The target was integration host factor, a bacterial protein that binds and bends DNA. Its site was a largely hydrophobic surface formed by helices and strands, with charged side chains around the rim.

Target sequence: MTKAELIEKVYEGADGLTKKQTADLVDSVFAALSDAVRSGNRFTYPGFGTFTVKDRAARDGRNPRTGDAIKIPSSRTVSFKPAPKFKDTLGKPKKPAGKKAPAAPKKK

The binder, a miniprotein of 85 residues, met this surface with its first and third helices.

Starting sequence: SMMMLRFMRILANFMRRMVQIVAEEMGDQIDEQEFERIYDEFMQVINNLDIDSEEKKDRLMKVFEKMMSKFMEIMLKFEEYMNNN

Co-folded model of the target and the binder:
Amino acid sequence: MTKAELIEKVYEGADGLTKKQTADLVDSVFAALSDAVRSGNRFTYPGFGTFTVKDRAARDGRNPRTGDAIKIPSSRTVSFKPAPKFKDTLGKPKKPAGKKAPAAPKKK
Amino acid sequence: SMMMLRFMRILANFMRRMVQIVAEEMGDQIDEQEFERIYDEFMQVINNLDIDSEEKKDRLMKVFEKMMSKFMEIMLKFEEYMNNN
Repeated sequence: MTKAELIEKVYEGADGLTKKQTADLVDSVFAALSDAVRSGNRFTYPGFGTFTVKDRAARDGRNPRTGDAIKIPSSRTVSFKPAPKFKDTLGKPKKPAGKKAPAAPKKK
Repeated sequence: SMMMLRFMRILANFMRRMVQIVAEEMGDQIDEQEFERIYDEFMQVINNLDIDSEEKKDRLMKVFEKMMSKFMEIMLKFEEYMNNN
């Protein structure tokens, strides 16, 4: 499957987005993953939040009750922590600045 | 704000669609049902949001955090899959 095919399929099912906005979001997801993995497993999008990737290699361990050797498989997790300001935009009526494109994923 | 809630709904739908497509490609390697459960909880919370309730806003942000985390975890697995296939 190509990136273009993925974008087309996502666009067909994602109401409220133009094809350009869909492509930008898809690109931003993979750019955020790439940046986080290459740059110390963290990516921050100002005003939105921070993604953290944890890589854990497979390792040997022990059952603390029996002492038996066990294998702990490798794992990879992602956590997202919203910026404090992101919640504030929900809770207080403000005069709108106007219509805007989706803010969270913006590719450079 | 109404714009922010609309944005969060659009993003949730985008993520759900991405997970569905990825699950079609990867089959049982992706726990689509776990993401669907989180998505359903998110939609229930956002559809019943009371902007004057800090408790409900806190719950919305917690479910959104969980949904984003699971989404990106799935996308990371998919990127690895694409690089290997």

All structures and binding changes described here were computed, not measured.

## Position 17

The first variant put phenylalanine in place of Arg17, which lay in helix 1 against target Val10 and Gly13 and hydrogen-bonded to the backbone of Lys9. The mutant was predicted to bind far less avidly than the starting design. It could not be placed reliably on the target; perhaps a rigid ring fitted poorly so near the target's backbone.

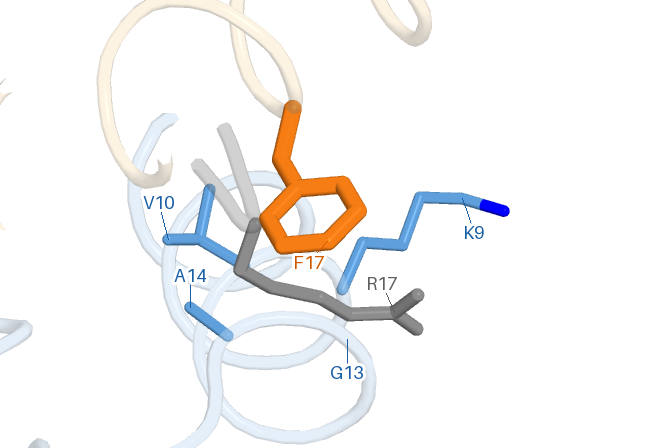
Phenylalanine (orange) in place of Arg17 (gray), with target Lys9, Val10 and Gly13 (blue). These views use one predicted model apiece and draw its polar contacts as dashes; the text goes by what most predictions agree on, which may be fewer bonds.

## Position 14

Glycine took the place of Phe14, whose ring reached from helix 1 to target Val10, Leu17, Leu25, Val26 and Val29. The computed strength of binding shrank. Glycine only grazed this patch, probably leaving a hydrophobic hollow unfilled.

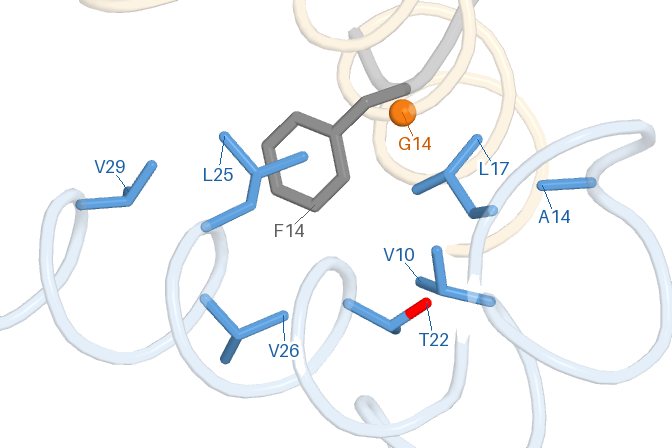
Glycine in place of Phe14, with target Val10, Leu17, Leu25, Val26 and Val29.

## Position 79

Glutamine replaced Glu79, a helix 3 residue in faint contact with target Phe30 and Leu33. With this mutation, the modelled complex was more stable, and the variant became the best design so far. Gln79 rested on target Phe30 and hydrogen-bonded to Ser34, while binder Met18 also reached Phe30. A neutral amide probably suited this hydrophobic edge better than a charge.

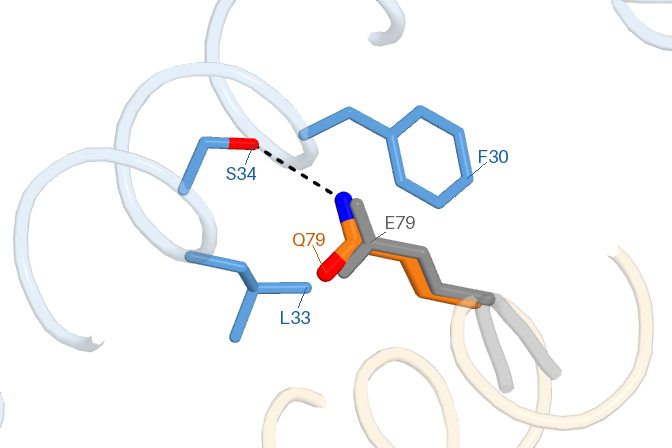
Glutamine in place of Glu79, with target Phe30, Leu33 and Ser34.

## Position 78

Methionine was tried in place of Phe78, which met target Met1 and Phe30 from helix 3. Affinity was expected to decrease sharply from that of the best design so far. Methionine kept target Phe30 and traded Met1 for Leu6, but binder Met18 and Gln79 both lost Phe30. The aromatic ring may have organized this whole cluster.

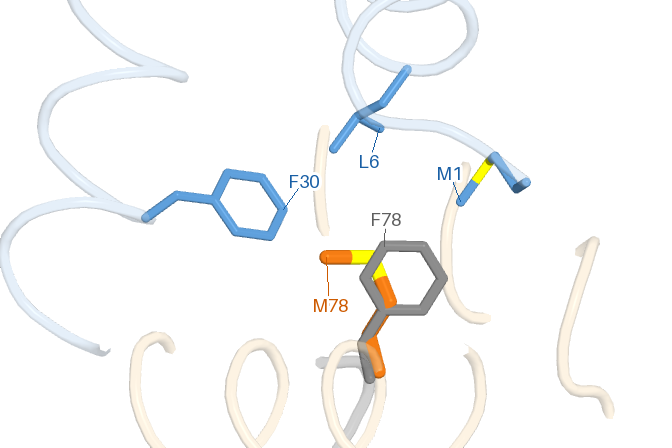
Methionine in place of Phe78, with target Met1, Leu6 and Phe30.

## Positions 18, 64 and 80

This variant had tryptophan in place of Met18, tyrosine in place of Phe64 and aspartate in place of Glu80. Met18 had touched target Leu6, Val10, Val26 and Phe30. In helix 3, Phe64 had met target Phe48, Phe80 and Phe86, and Glu80 had paired with target Arg76.

Once these mutations were present, predicted affinity was much lower. Tryptophan took over target Val29 from binder Phe14, tyrosine lost target Phe48, and the shorter aspartate lost the salt bridge. Any of these could have contributed.

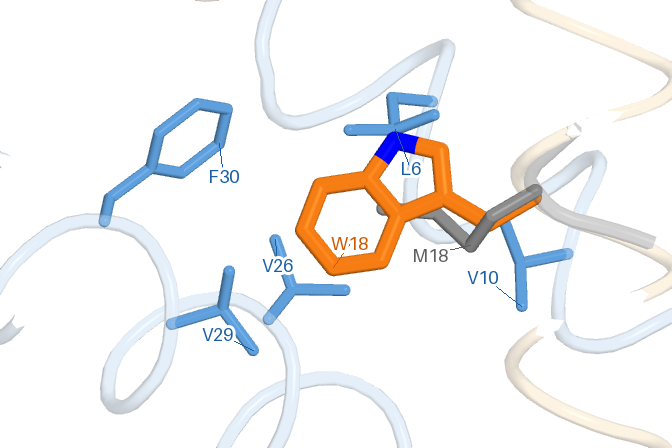
Tryptophan in place of Met18, with target Leu6, Val10, Val26, Val29 and Phe30.

## Positions 10 and 57

Threonine replaced Ile10, beside target Gly16 and Leu17, and asparagine replaced Lys57, which touched target Leu90 and hydrogen-bonded to the Gly91 backbone. The modelled binder held on about as tightly as the best design so far, and neither mutation was kept. The glycine contacts disappeared while the leucine contacts remained, suggesting that the former mattered little.

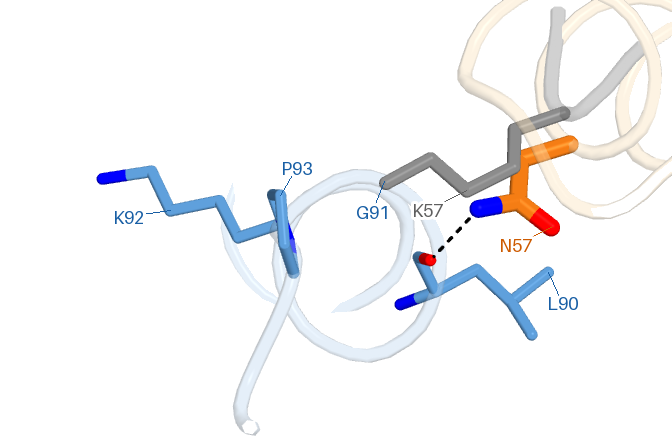
Asparagine in place of Lys57, with target Leu90, Gly91 and Pro93.

## Positions 57, 68 and 76

Helix 3 received arginine in place of Lys57, isoleucine in place of Met68 and lysine in place of Leu76. Lys57 had met target Leu90 and Gly91; Met68, target Phe48, Phe51 and Phe80; and Leu76, target Leu33, Arg76 and Val78.

The mutant was predicted to bind far less avidly. The binder shifted, arginine found no steady partner, isoleucine touched only target Phe51 and Val78, and lysine lay near target Arg76. Charge repulsion and lost aromatic packing were both plausible causes.

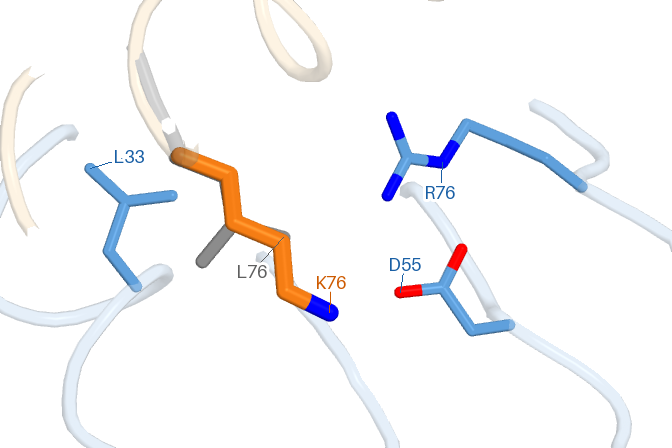
Lysine in place of Leu76, with target Leu33, Asp55 and Arg76, the old binder laid onto the new pose.

## Positions 69 and 73

Aspartate replaced Ser69, which touched target Ser79 and hydrogen-bonded to the Phe80 backbone, and glycine replaced Glu73, which lay against target Thr77 and Val78. The computed strength of binding shrank greatly. Aspartate preserved serine's contacts, but glycine only brushed Val78. Lost packing, a more flexible helix 3 or a charge against the target strand might have been responsible.

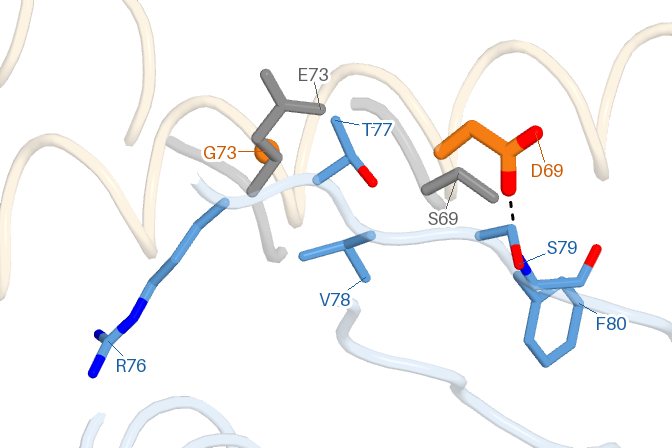
Aspartate and glycine in place of Ser69 and Glu73, with target Arg76 through Phe80.

## Positions 10, 18 and 69

Threonine stood in place of Ile10, valine in place of Met18 and leucine in place of Ser69. The old residues had respectively engaged target Gly16 and Leu17, the patch around Val26, and the strand at Ser79 and Phe80. The complex was expected to be much less stable. No dependable arrangement emerged. Since threonine had been tolerated earlier, the shorter valine or the leucine, with no hydroxyl to offer, seemed the likelier cause.

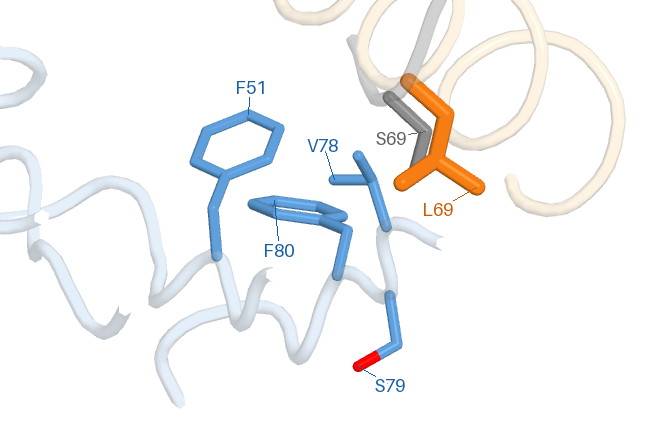
Leucine in place of Ser69, with target Phe51, Val78, Ser79 and Phe80.

## Position 71

Tyrosine took the place of Phe71, which leaned on target Val29 from helix 3. Affinity was predicted to decrease steeply. The ring still met Val29, and although binder Met18 lost target Phe30, the contacts did not explain so large an effect.

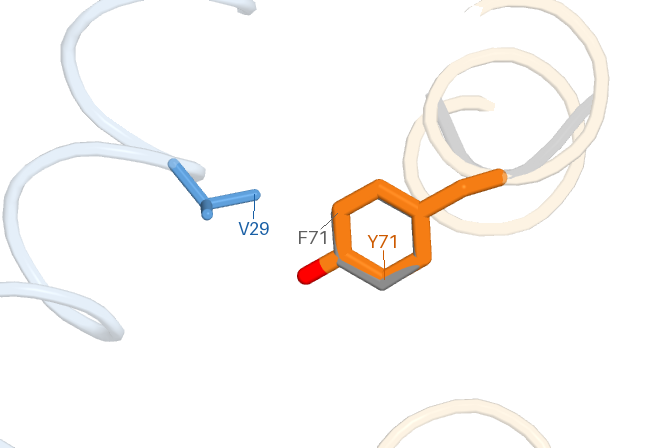
Tyrosine in place of Phe71, with target Val29.

## Positions 21 and 69

Leucine replaced Ile21, which touched target Met1, Leu6, Lys9 and Val10 from helix 1, and alanine replaced Ser69, the partner of target Ser79 and Phe80. With both in the sequence, computed affinity was lower. Leucine missed Met1, alanine lost the hydrogen bond to Phe80, and packing rearranged elsewhere. Either mutation might have been to blame.

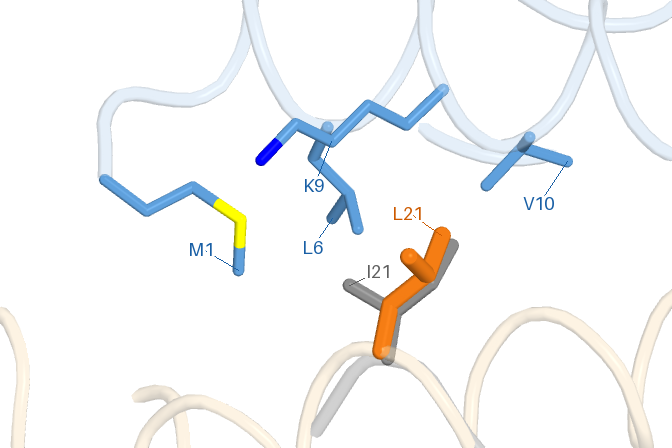
Leucine in place of Ile21, with target Met1, Leu6, Lys9 and Val10.

## Position 64

Tyrosine in place of Phe64, among target Phe48, Phe80 and Phe86, was now tried alone. The modelled binder held on more loosely than the best design so far. Tyrosine kept those neighbours, but binder Phe7, Leu11 and Met18 lost target Phe86, Phe48 and Phe30, respectively. The added hydroxyl probably disturbed a closely fitted nonpolar cluster.

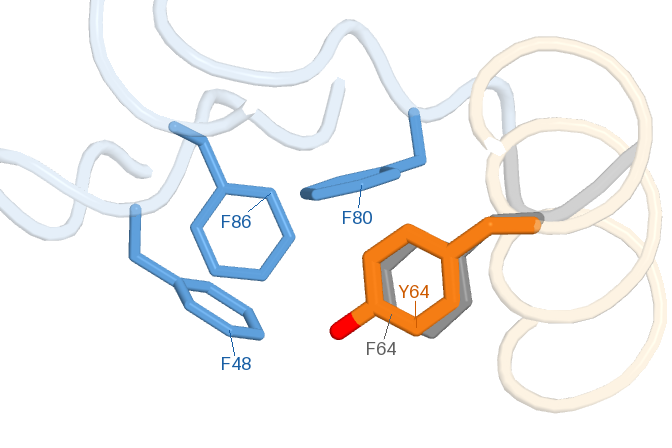
Tyrosine in place of Phe64, with target Phe48, Phe80 and Phe86.

## Positions 4 and 57

Isoleucine replaced Met4, which lay in helix 1 against target Phe86, Thr89 and Leu90, and glutamine replaced Lys57, beside target Leu90 and Gly91. The mutant was predicted to bind more avidly, and both mutations were carried forward with Gln79. Isoleucine retained methionine's partners, glutamine kept lysine's and added target Pro93, and binder Ile51 reached target Leu90. Closer packing at this end probably helped, though neither mutation could be credited alone.

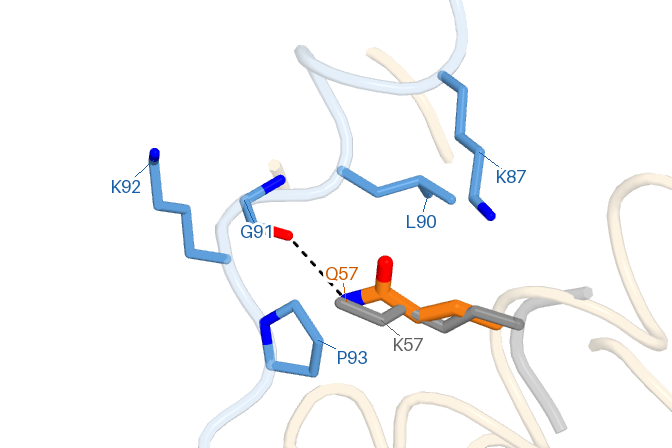
Glutamine in place of Lys57, with target Leu90, Gly91 and Pro93.

## Positions 17, 21 and 73

Serine stood in place of Arg17, valine in place of Ile21 and threonine in place of Glu73. The first two had touched the target between Met1 and Gly13, and the third had met target Thr77 and Val78.

The computed strength of binding grew, and all three were kept. Serine hydrogen-bonded to the backbone of target Val10 and reached Ala14, valine retained isoleucine's partners, and threonine hydrogen-bonded to the backbone of target Val78. Binder Met18 lost target Leu6. Short hydroxyl side chains may have bound the backbone at little cost in flexibility, but their shares were not separated.

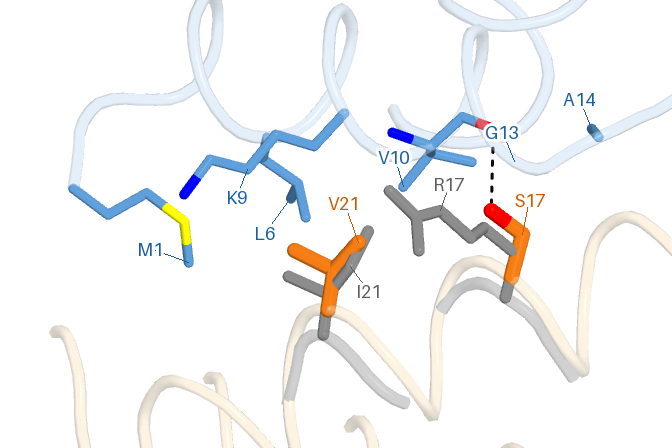
Serine and valine in place of Arg17 and Ile21, with target Met1, Leu6, Val10 and Ala14.

## Positions 51, 68 and 75

Phenylalanine replaced the binder's loop residue Ile51, beside target Leu90; proline replaced Met68, among target Phe48, Phe51 and Phe80; and glutamine replaced Met75, against target Val29. The predicted complex was far less stable. Its geometry was too uncertain to assign contacts. Proline may have broken helix 3, though the other mutations could also have contributed.

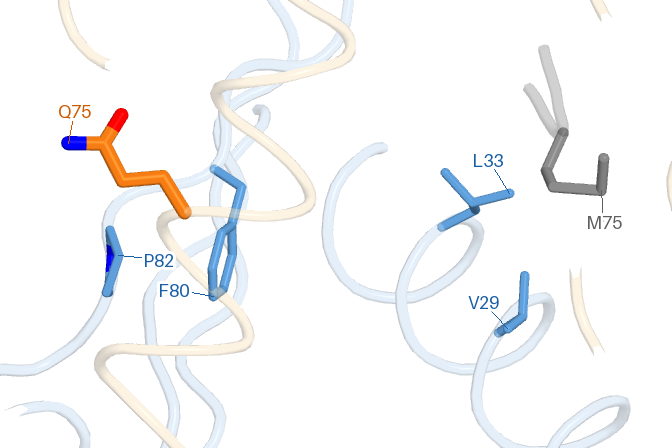
Glutamine in place of Met75, with target Val29 and Leu33, the variant laid onto the earlier design's pose.

## Positions 78 and 82

Tryptophan took the place of Phe78, against target Met1 and Phe30, and leucine that of Met82, which only skimmed target Met1. Affinity was expected to decrease. Tryptophan added target Leu6, but leucine had no lasting contact, and binder Gln79 lost target Phe30 and Ser34. The larger ring may have displaced its neighbour.

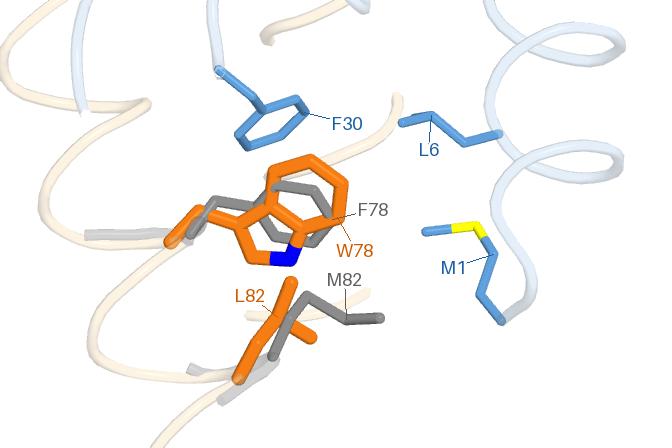
Tryptophan and leucine in place of Phe78 and Met82, with target Met1, Leu6 and Phe30.

## What the predictions favored

The best design overall carried Ile4, Ser17, Val21, Gln57, Thr73 and Gln79, and was predicted to bind far better than the starting design.

Final sequence: SMMILRFMRILANFMRSMVQVVAEEMGDQIDEQEFERIYDEFMQVINNLDIDSEEKQDRLMKVFEKMMSKFMTIMLKFQEYMNNN

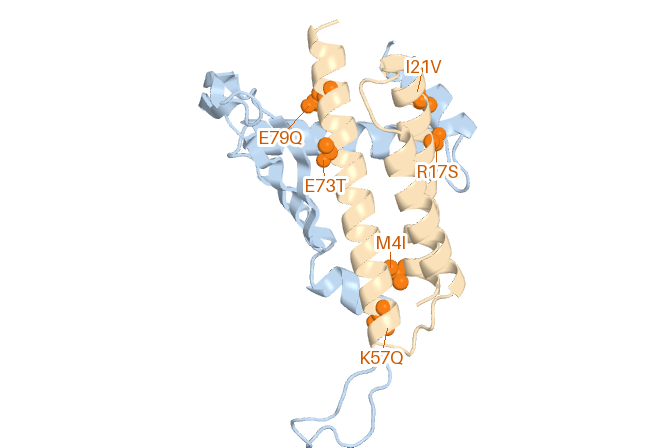
The final complex, with the target pale blue, the binder pale orange and the mutated side chains as orange spheres.

The predictions favored a closely fitted hydrophobic face on the binder: phenylalanine at 14, 64, 71 and 78, methionine at 18 and 68, and leucine at 76. Around it they favored neutral amides at 57 and 79, beta-branched side chains at 4 and 21, small hydroxyl residues bonding to the target backbone at 17, 69 and 73, and a glutamate at 80 long enough to reach target Arg76. Apart from the phenylalanines and Gln79, these preferences rested on combined mutations and were less certain.

The predictions disfavored removing or hydroxylating the central rings, and placing a ring at 17. More tentatively, they argued against tryptophan at 18 or 78, a positive charge beside target Arg76, and proline or glycine within helix 3.